The target is a HIT (histidine triad) family protein from Bacillota, possibly a single domain of the full protein. The site lies around its N-terminal helix, where a largely hydrophobic surface runs into neighboring loops and strands bearing several histidines. The binder is a nanobody, and residues are numbered sequentially along each chain, not by an antibody scheme. The structures here are all modeled, so every effect on binding is a prediction, not a measurement.

Target sequence: MCIFCKIISKEIPSSILYEDKDTLAILDVSQVTLGHTLILPKQHFDDFRHAPDETLAHCMSVVQRVADGLEAAFEPIGFNIISNCGEAAGQSVHHLHFHLIPRYDGNDGLTLKFRASQNPNLEEILNVYNKKNNT

Starting nanobody: QVQLQESGGGLVQPGGSLRLSCAASGSISNAQFLGWYRQAPGKQRELVAAIILRVGPYYADSVKGRFTISRDNAKNTVYLQMNSLKPEDTAVYYCTALIDREDDMYWGQGTQVTVSS

Structure prediction before any mutation:
């Protein structure tokens, strides 16, 4: 049983912003930005690929509700929503969760780095995808 | 399989200090939870202090400002520094760990702490 399951059961304490029958929103300890929140379904799924559609939809509705509350409290000027899937993507807890990260003017704690490929061939990429998916 | 072994318990006078150690047989660097529980005679086991991934350090209200949990990943060891000890801190103290990618919570055998004049 993972750490988030124990938090959901209240065996382990957390800082709860919102809770309903199916979903929990808690503060992330790192506070990469002020108000950095984790939203997770109470039922255990390893990641988004393993959760039912209705679970994903409800999680997003809670993300929206919590974002409205964070806006009222801290007046961010934007949000990033991140769900890591797999170790290579930085998943450390194997229980589906969404990072909701408010953004502010100035130097906040979130940096996204993208490195563009040299000479990508989009037609080739699409052809490989379609062939493997019989389309 | 990870085995946990506590040490550092003993008899101490009120106001004294002890440092508990918990040696793990394997790596703790990927632990989701590293914690100390205690159980006094006739009472339920309670969480005293923990290092909790994504949540941060936890301390029970009864020990805040007096106890400090820490870890040394190179030695695979978790510590509990207990200062300003009181008779009500008397209990068996258990080390626990939840290691990444494992479903099992690991428990030590416990170490007795007795605070008495």
């Amino acid at each position: 049983m993972c750490i988030f399951c124990k938090i959901i059961s209240k065996e382990i304490p957390s800082s709860i912003l919102y809770e309903d029958k199916d979903t929990l929103a808690i503060l992330d300890v790192s506070q990469v930005t002020l108000g950095h929140t984790l939203i997770l379904p109470k039922q255990h799924f390893d990641d988004f690929r393993h959760a039912p559609d209705e679970t994903l939809a409800h999680c997003m509705s809670v993300v929206q509700r919590v974002a409205d509350g964070l806006e009222a409290a801290f007046e961010p000027i934007g949000f990033n929503i991140i769900s890591n899937c797999g170790e290579a993507a930085g998943q450390s807890v194997h229980h589906l969760h969404f990072h909701l990260i408010p953004r502010y003017d100035g130097n906040d704690g979130l940096t996204l780095k993208f490195r563009a490929s040299q000479n990508p061939n989009l037609e080739e990429i699409l052809n490989v995808y379609n062939k493997k998916n019989n389309t | 399989q990870v085995q946990l072994q506590e040490s550092g318990g003993g008899l101490v006078q009120p106001g004294g200090s002890l440092r508990l150690s918990c040696a793990a047989s394997g790596s703790i660097s990927n632990a989701q939870f590293l914690g100390w529980y205690r159980q006094a005679p006739g009472k339920q086991r309670e969480l005293v202090a923990a290092i909790i991934l994504r949540v941060g350090p936890y301390y029970a209200d009864s020990v805040k400002g007096r106890f400090t949990i820490s870890r040394d990943n190179a030695k695979n060891t978790v510590y509990l520094q207990m200062n300003s000890l009181k008779p009500e801190d008397t209990a068996v103290y258990y080390c626990t760990a939840l290691i990444d990618r494992e479903d099992d919570m690991y428990w030590g055998q416990g170490t007795q702490v007795t605070v008495s004049s």

At the outset, the nanobody's CDR1 and CDR2 gather around the target's Ile3 and Ile12, with CDR2 also reaching Phe4 and Leu38. CDR3 runs past the target's Met1, Lys6 and His94. This design is the first running best.

The first candidate is R54Y/Y58V, both in CDR2. The binder's Arg54 lies against the target's Phe4 and Leu38, forms a salt bridge with Asp28 and makes a backbone hydrogen bond with Val29, while binder Tyr58 rests on target Pro13. With R54Y/Y58V in place, predicted binding falls. The variant has no reliable placement on the target, so there are no new contacts to explain the drop or assign it to either mutation.

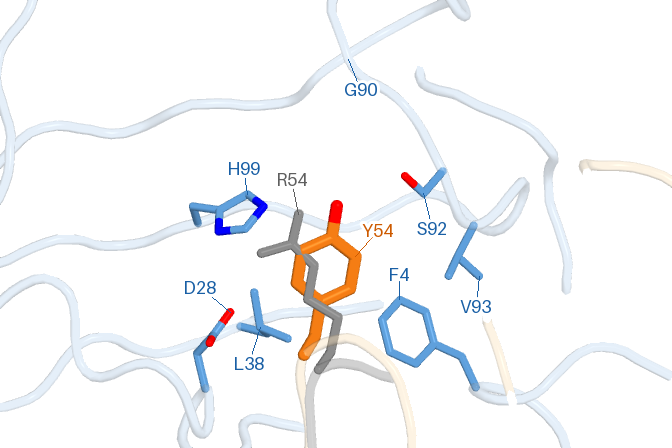
R54Y beside target Phe4, Asp28, Leu38 and His99, with the old side chain in gray, the new one in orange and target residues in blue. Here and below, any dashes link polar atoms that lie close in one sampled model; the description keeps to bonds found in a majority of the models.

R54W/V55Y changes Arg54 together with its neighbor Val55, which touches the target's Ile7 and Ser14. The predicted binding outlook is negative, and the model cannot settle on a bound arrangement. Two bulky aromatics side by side may be more than this stretch of CDR2 can accommodate.

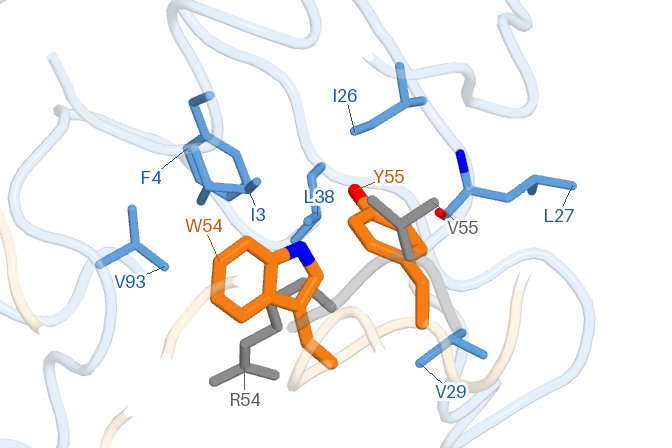
R54W/V55Y laid onto the earlier design's pose, near target Ile3, Phe4, Val29 and Leu38.

Next comes G56F/Y58H/M105I. In the binder, Gly56 only grazes target Val29, Tyr58 covers Pro13, and Met105 in CDR3 leans on Lys6. The combination seems to diminish predicted affinity sharply, leaving the complex ill defined. Glycine allows backbone angles that other residues resist, so replacing it could distort CDR2, though the other mutations may contribute.

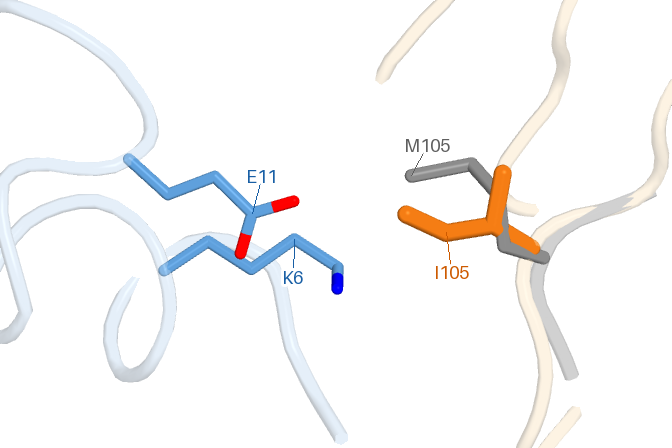
M105I laid onto the earlier design's pose, beside target Lys6 and Glu11.

Q32Y/M105D replaces Gln32 in CDR1, which touches target Ile3 and hydrogen bonds to its backbone, along with Met105, the contact to target Lys6. By the model's reckoning, this variant is a weaker binder than the running best. Its position on the target is uncertain. Tyrosine may be too large beside Ile3, and aspartate, although opposite in charge to Lys6, lacks methionine's long nonpolar surface.

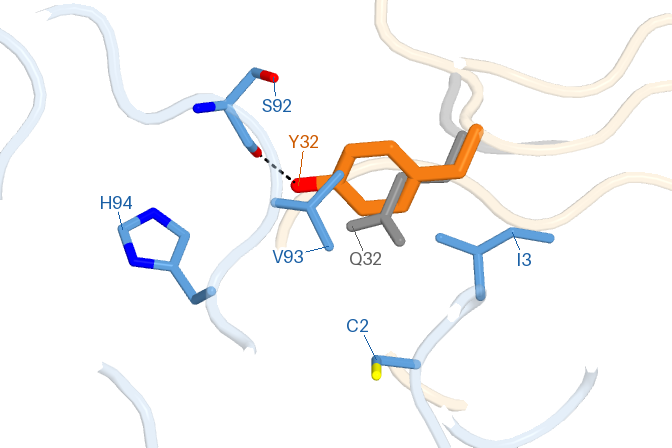
Q32Y near target Cys2, Ile3, Ser92 and His94.

In I52L/Y58I, the binder's Ile52 sits between target Ile3 and Ile12, and Tyr58 is again the contact to Pro13. Adding these mutations should make binding weaker, according to the model, and no dependable pose emerges. Both replacements are hydrophobic, so shape may be the issue: leucine moves the branch point away from the backbone at position 52.

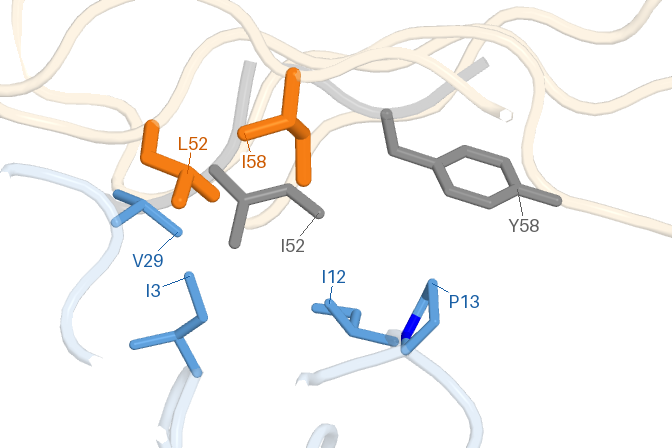
I52L/Y58I with target Ile3, Ile12, Pro13 and Val29.

The binder is next altered by Q32N/R54V, at the glutamine bonded to the target's Ile3 backbone and the arginine paired with Asp28. Its predicted grip stays about as it was. Asn32 still touches Ile3 but loses the hydrogen bond. Val54 contacts Phe4, Asp28 and Leu38 and keeps the backbone bond to Val29. The salt bridge thus looks dispensable, provided the nonpolar contacts and backbone pairing survive. The starting design remains the running best.

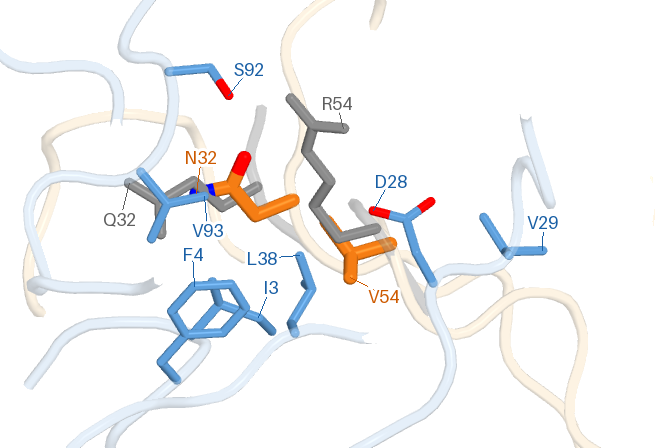
Q32N/R54V among target Ile3, Phe4, Asp28, Val29 and Leu38.

Q32N/F33L/R54Y revisits those positions and adds the binder's Phe33, which lies against target Ile3 and Ile12. With these mutations in place, predicted binding rises. Tyr54 retains Phe4, Leu38 and the Val29 backbone bond, and extends to Val93 and His99. Asn32 stays on Ile3 and hydrogen bonds to the backbone of target Ser92, while Leu33 only brushes Ile3 and Ile12. Elsewhere, binder Asp100 gains a hydrogen bond to His94, and Val55 loses contact with Ser14.

The tyrosine ring plausibly fills its hydrophobic pocket better than arginine does. Yet R54Y was also in the first candidate, so the predicted gain belongs to the combination. All three mutations are carried into the new running best.

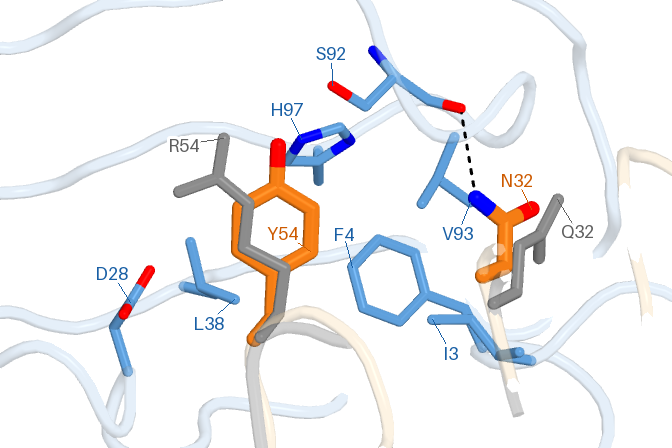
Q32N and R54Y with target Ile3, Phe4, Leu38, Ser92 and Val93.

On that background comes I52A/G56Y/E102Y. The binder's Ile52 now contacts target Ile12, while Gly56 skims Val29 and Glu102 skims Met1. The predicted outlook for binding is strongly negative, with no trustworthy complex. Alanine probably leaves a gap beside Ile12, and an aromatic again replaces the glycine, but the effects cannot be separated.

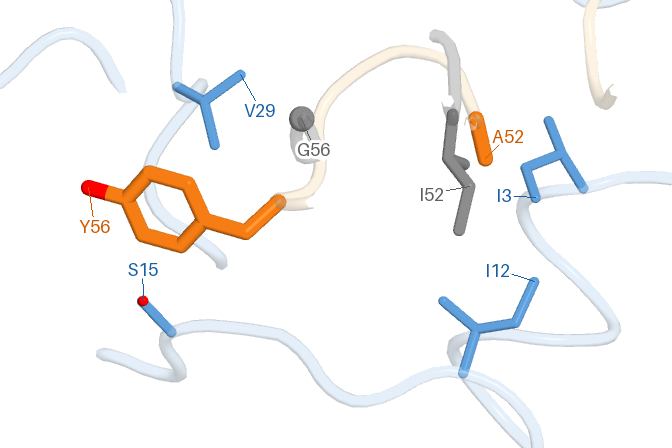
I52A and G56Y near target Ile3, Ile12, Ser15 and Val29.

Y58V/E102D shortens the binder tyrosine on target Pro13 and the glutamate at the fringe of Met1. The pair seems to enhance predicted affinity. Val58 meets both Ile12 and Pro13, and Asp102 lies against Met1 and hydrogen bonds to its backbone. A compact valine may nest more closely against the target loop, while the shorter acid may be better placed to reach the N-terminus. Both are kept in the running best. It now contains both mutations of the first candidate, which shows how much their effect depends on the rest of the binder.

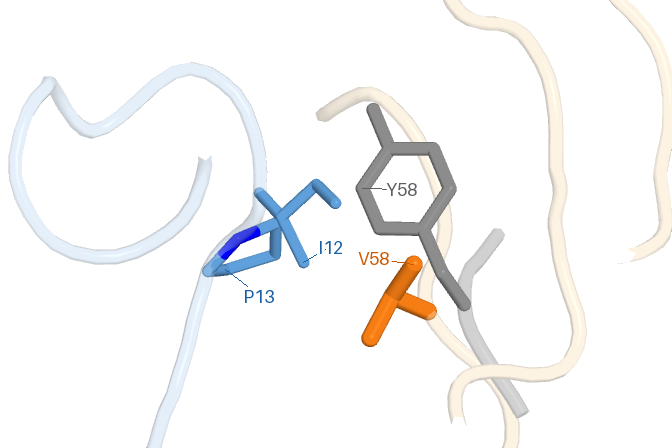
Y58V beside target Ile12 and Pro13.

I52E/D100G changes the binder isoleucine touching target Ile3 and Ile12, and the aspartate hydrogen bonded to His94. By the model's reckoning, this is a far weaker binder than the running best, and it cannot be placed with confidence. Burying a carboxylate between isoleucines should be costly, and glycine both removes the bonding side chain and may loosen CDR3.

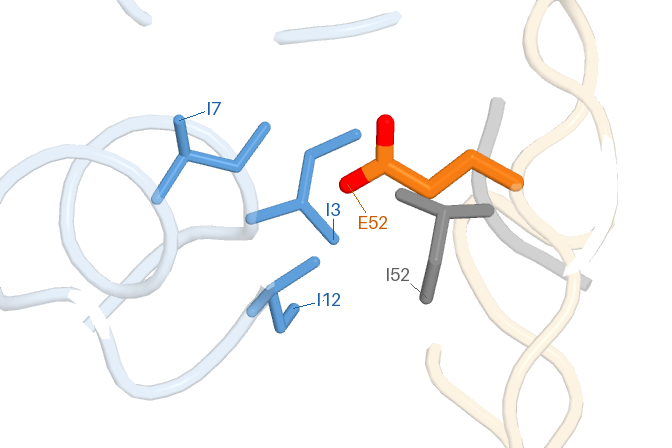
I52E laid onto the earlier design's pose, with target Ile3, Ile7 and Ile12.

Y54W/V58M/L98S involves all of the following binder contacts: Tyr54 with the pocket formed by target Phe4, Asp28, Leu38, Val93 and His99, Val58 with Ile12 and Pro13, and Leu98 with Cys2. These mutations should make predicted binding much weaker. The bound geometry is unresolved. Tryptophan at 54 has now appeared in both of its candidates alongside a predicted loss and may be oversized, although serine at 98 also gives up hydrophobic surface.

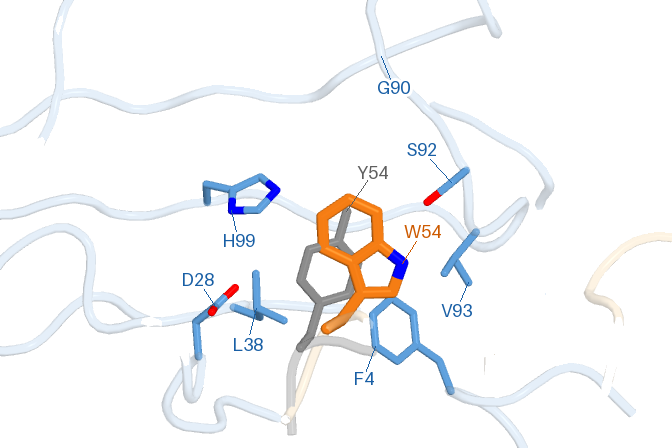
Y54W among target Phe4, Asp28, Leu38, Val93 and His99.

N32D/L33E alters CDR1, where Asn32 touches target Ile3 and bonds to the Ser92 backbone, and Leu33 lightly meets Ile3, Lys6 and Ile12. The binder's predicted grip is greatly loosened, and no convincing pose remains. Adjacent acids are probably hard to strip of water against this nonpolar patch, even with Lys6 nearby. Aspartate also lacks asparagine's ability to donate a side-chain hydrogen bond.

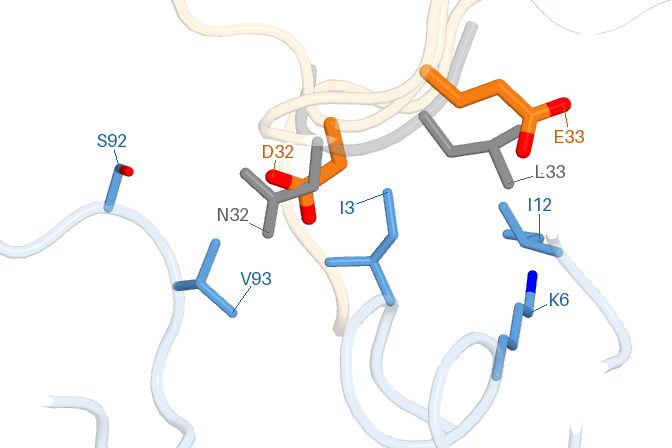
N32D/L33E near target Ile3, Lys6, Ile12 and Ser92.

G56I/D100V returns to the binder glycine beside target Val29 and the aspartate bonded to His94. With both in place, predicted binding falls steeply, and the model finds no firm placement. Every candidate replacing either Gly56 or Asp100 has fared much worse. That suggests a need for glycine's backbone freedom and aspartate's hydrogen bond, though neither was changed alone.

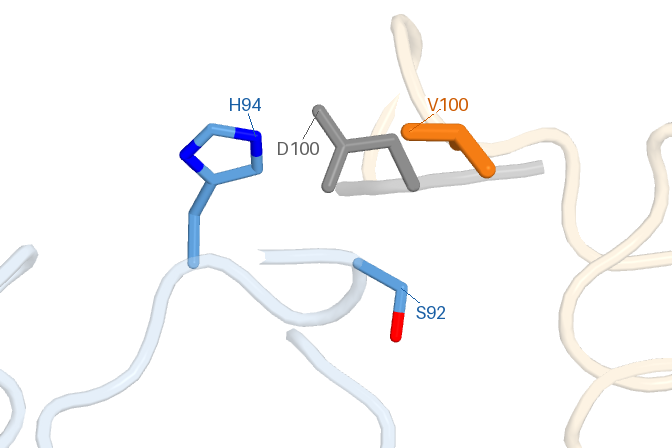
D100V beside target Ser92 and His94.

In Y59F/R101Y/D102L, the binder's Tyr59 has only a glancing contact with target Pro13, as does Arg101 with Met1 and Asp46, while Asp102 bonds to the Met1 backbone. The computed binding outlook is strongly negative. Tyr101 does meet Cys2 and His94 and hydrogen bonds to the histidine. However, Phe59 and Leu102 make no lasting contact, and Asp100 loses its own bond to His94. The new ring apparently fails to compensate for the polar contacts given up along CDR3.

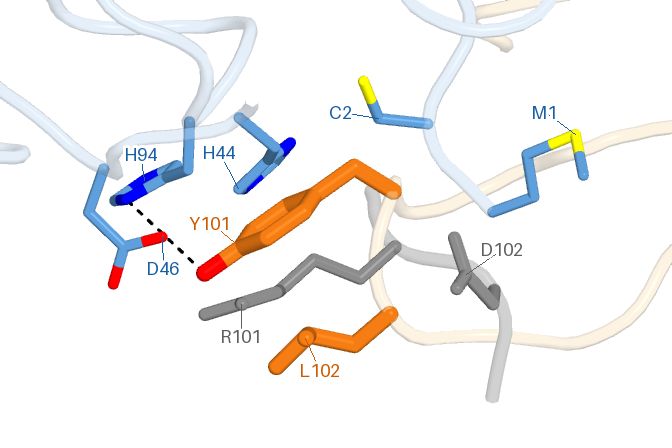
R101Y and D102L with target Met1, Cys2, Asp46 and His94.

I52V/P57I trims the binder isoleucine against target Ile3 and Ile12 and replaces a CDR2 proline that has no persistent target contact. The pair seems to enhance predicted affinity greatly. Val52 keeps both isoleucine contacts, and Ile57 still makes no stable contact. The gains appear elsewhere: binder Leu33 settles onto Ile12, Leu98 onto Ile3, and framework Tyr37 onto Glu11. A slightly smaller side chain at 52, or a loop freed of proline, may let the nanobody seat more closely. Either could be responsible, and both are kept.

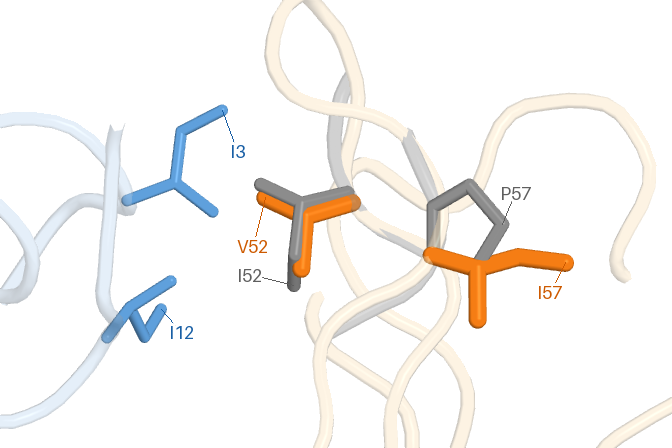
I52V/P57I with target Ile3 and Ile12.

That candidate is the best overall, carrying Q32N/F33L/I52V/R54Y/P57I/Y58V/E102D. It is predicted to bind far better than the starting nanobody, with a confidently modeled interface.

Final nanobody: QVQLQESGGGLVQPGGSLRLSCAASGSISNANLLGWYRQAPGKQRELVAAIVLYVGIVYADSVKGRFTISRDNAKNTVYLQMNSLKPEDTAVYYCTALIDRDDDMYWGQGTQVTVSS

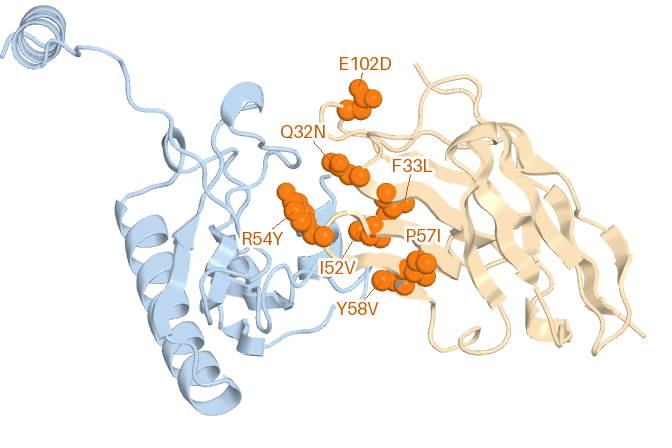
The whole final complex, with the target in pale blue, the binder in pale orange and the side chains that differ from the start as orange spheres.

For this target, the predictions favor modestly sized hydrophobic side chains around its Ile3, Ile7, Ile12 and Pro13, supplied by binder Leu33, Val52, Val55, Val58 and Leu98, with a small neutral amide, Asn32, beside Ile3. In that setting they favor tyrosine at binder position 54, filling the pocket of target Phe4, Leu38, Val93 and His99 while its backbone pairs with Val29. A salt bridge to Asp28 appears unnecessary.

Around this core, the favored contacts are mostly polar. Binder Asp100 and Arg101 hydrogen bond to target His94, Tyr37 to Glu11, and the Asp103 backbone to Met1, while Met105 lies along Lys6. Aspartate at 102 accompanies a predicted gain, although its Met1 bond, like that from Asn32 to Ser92, is not evident in the final model.

The predictions argue against acids at binder positions 32, 33 and 52, tryptophan at 54, bulky replacements for Gly56 and removal of Asp100. Since every candidate changed several residues together, these preferences are best read as belonging to the combinations in which they appeared.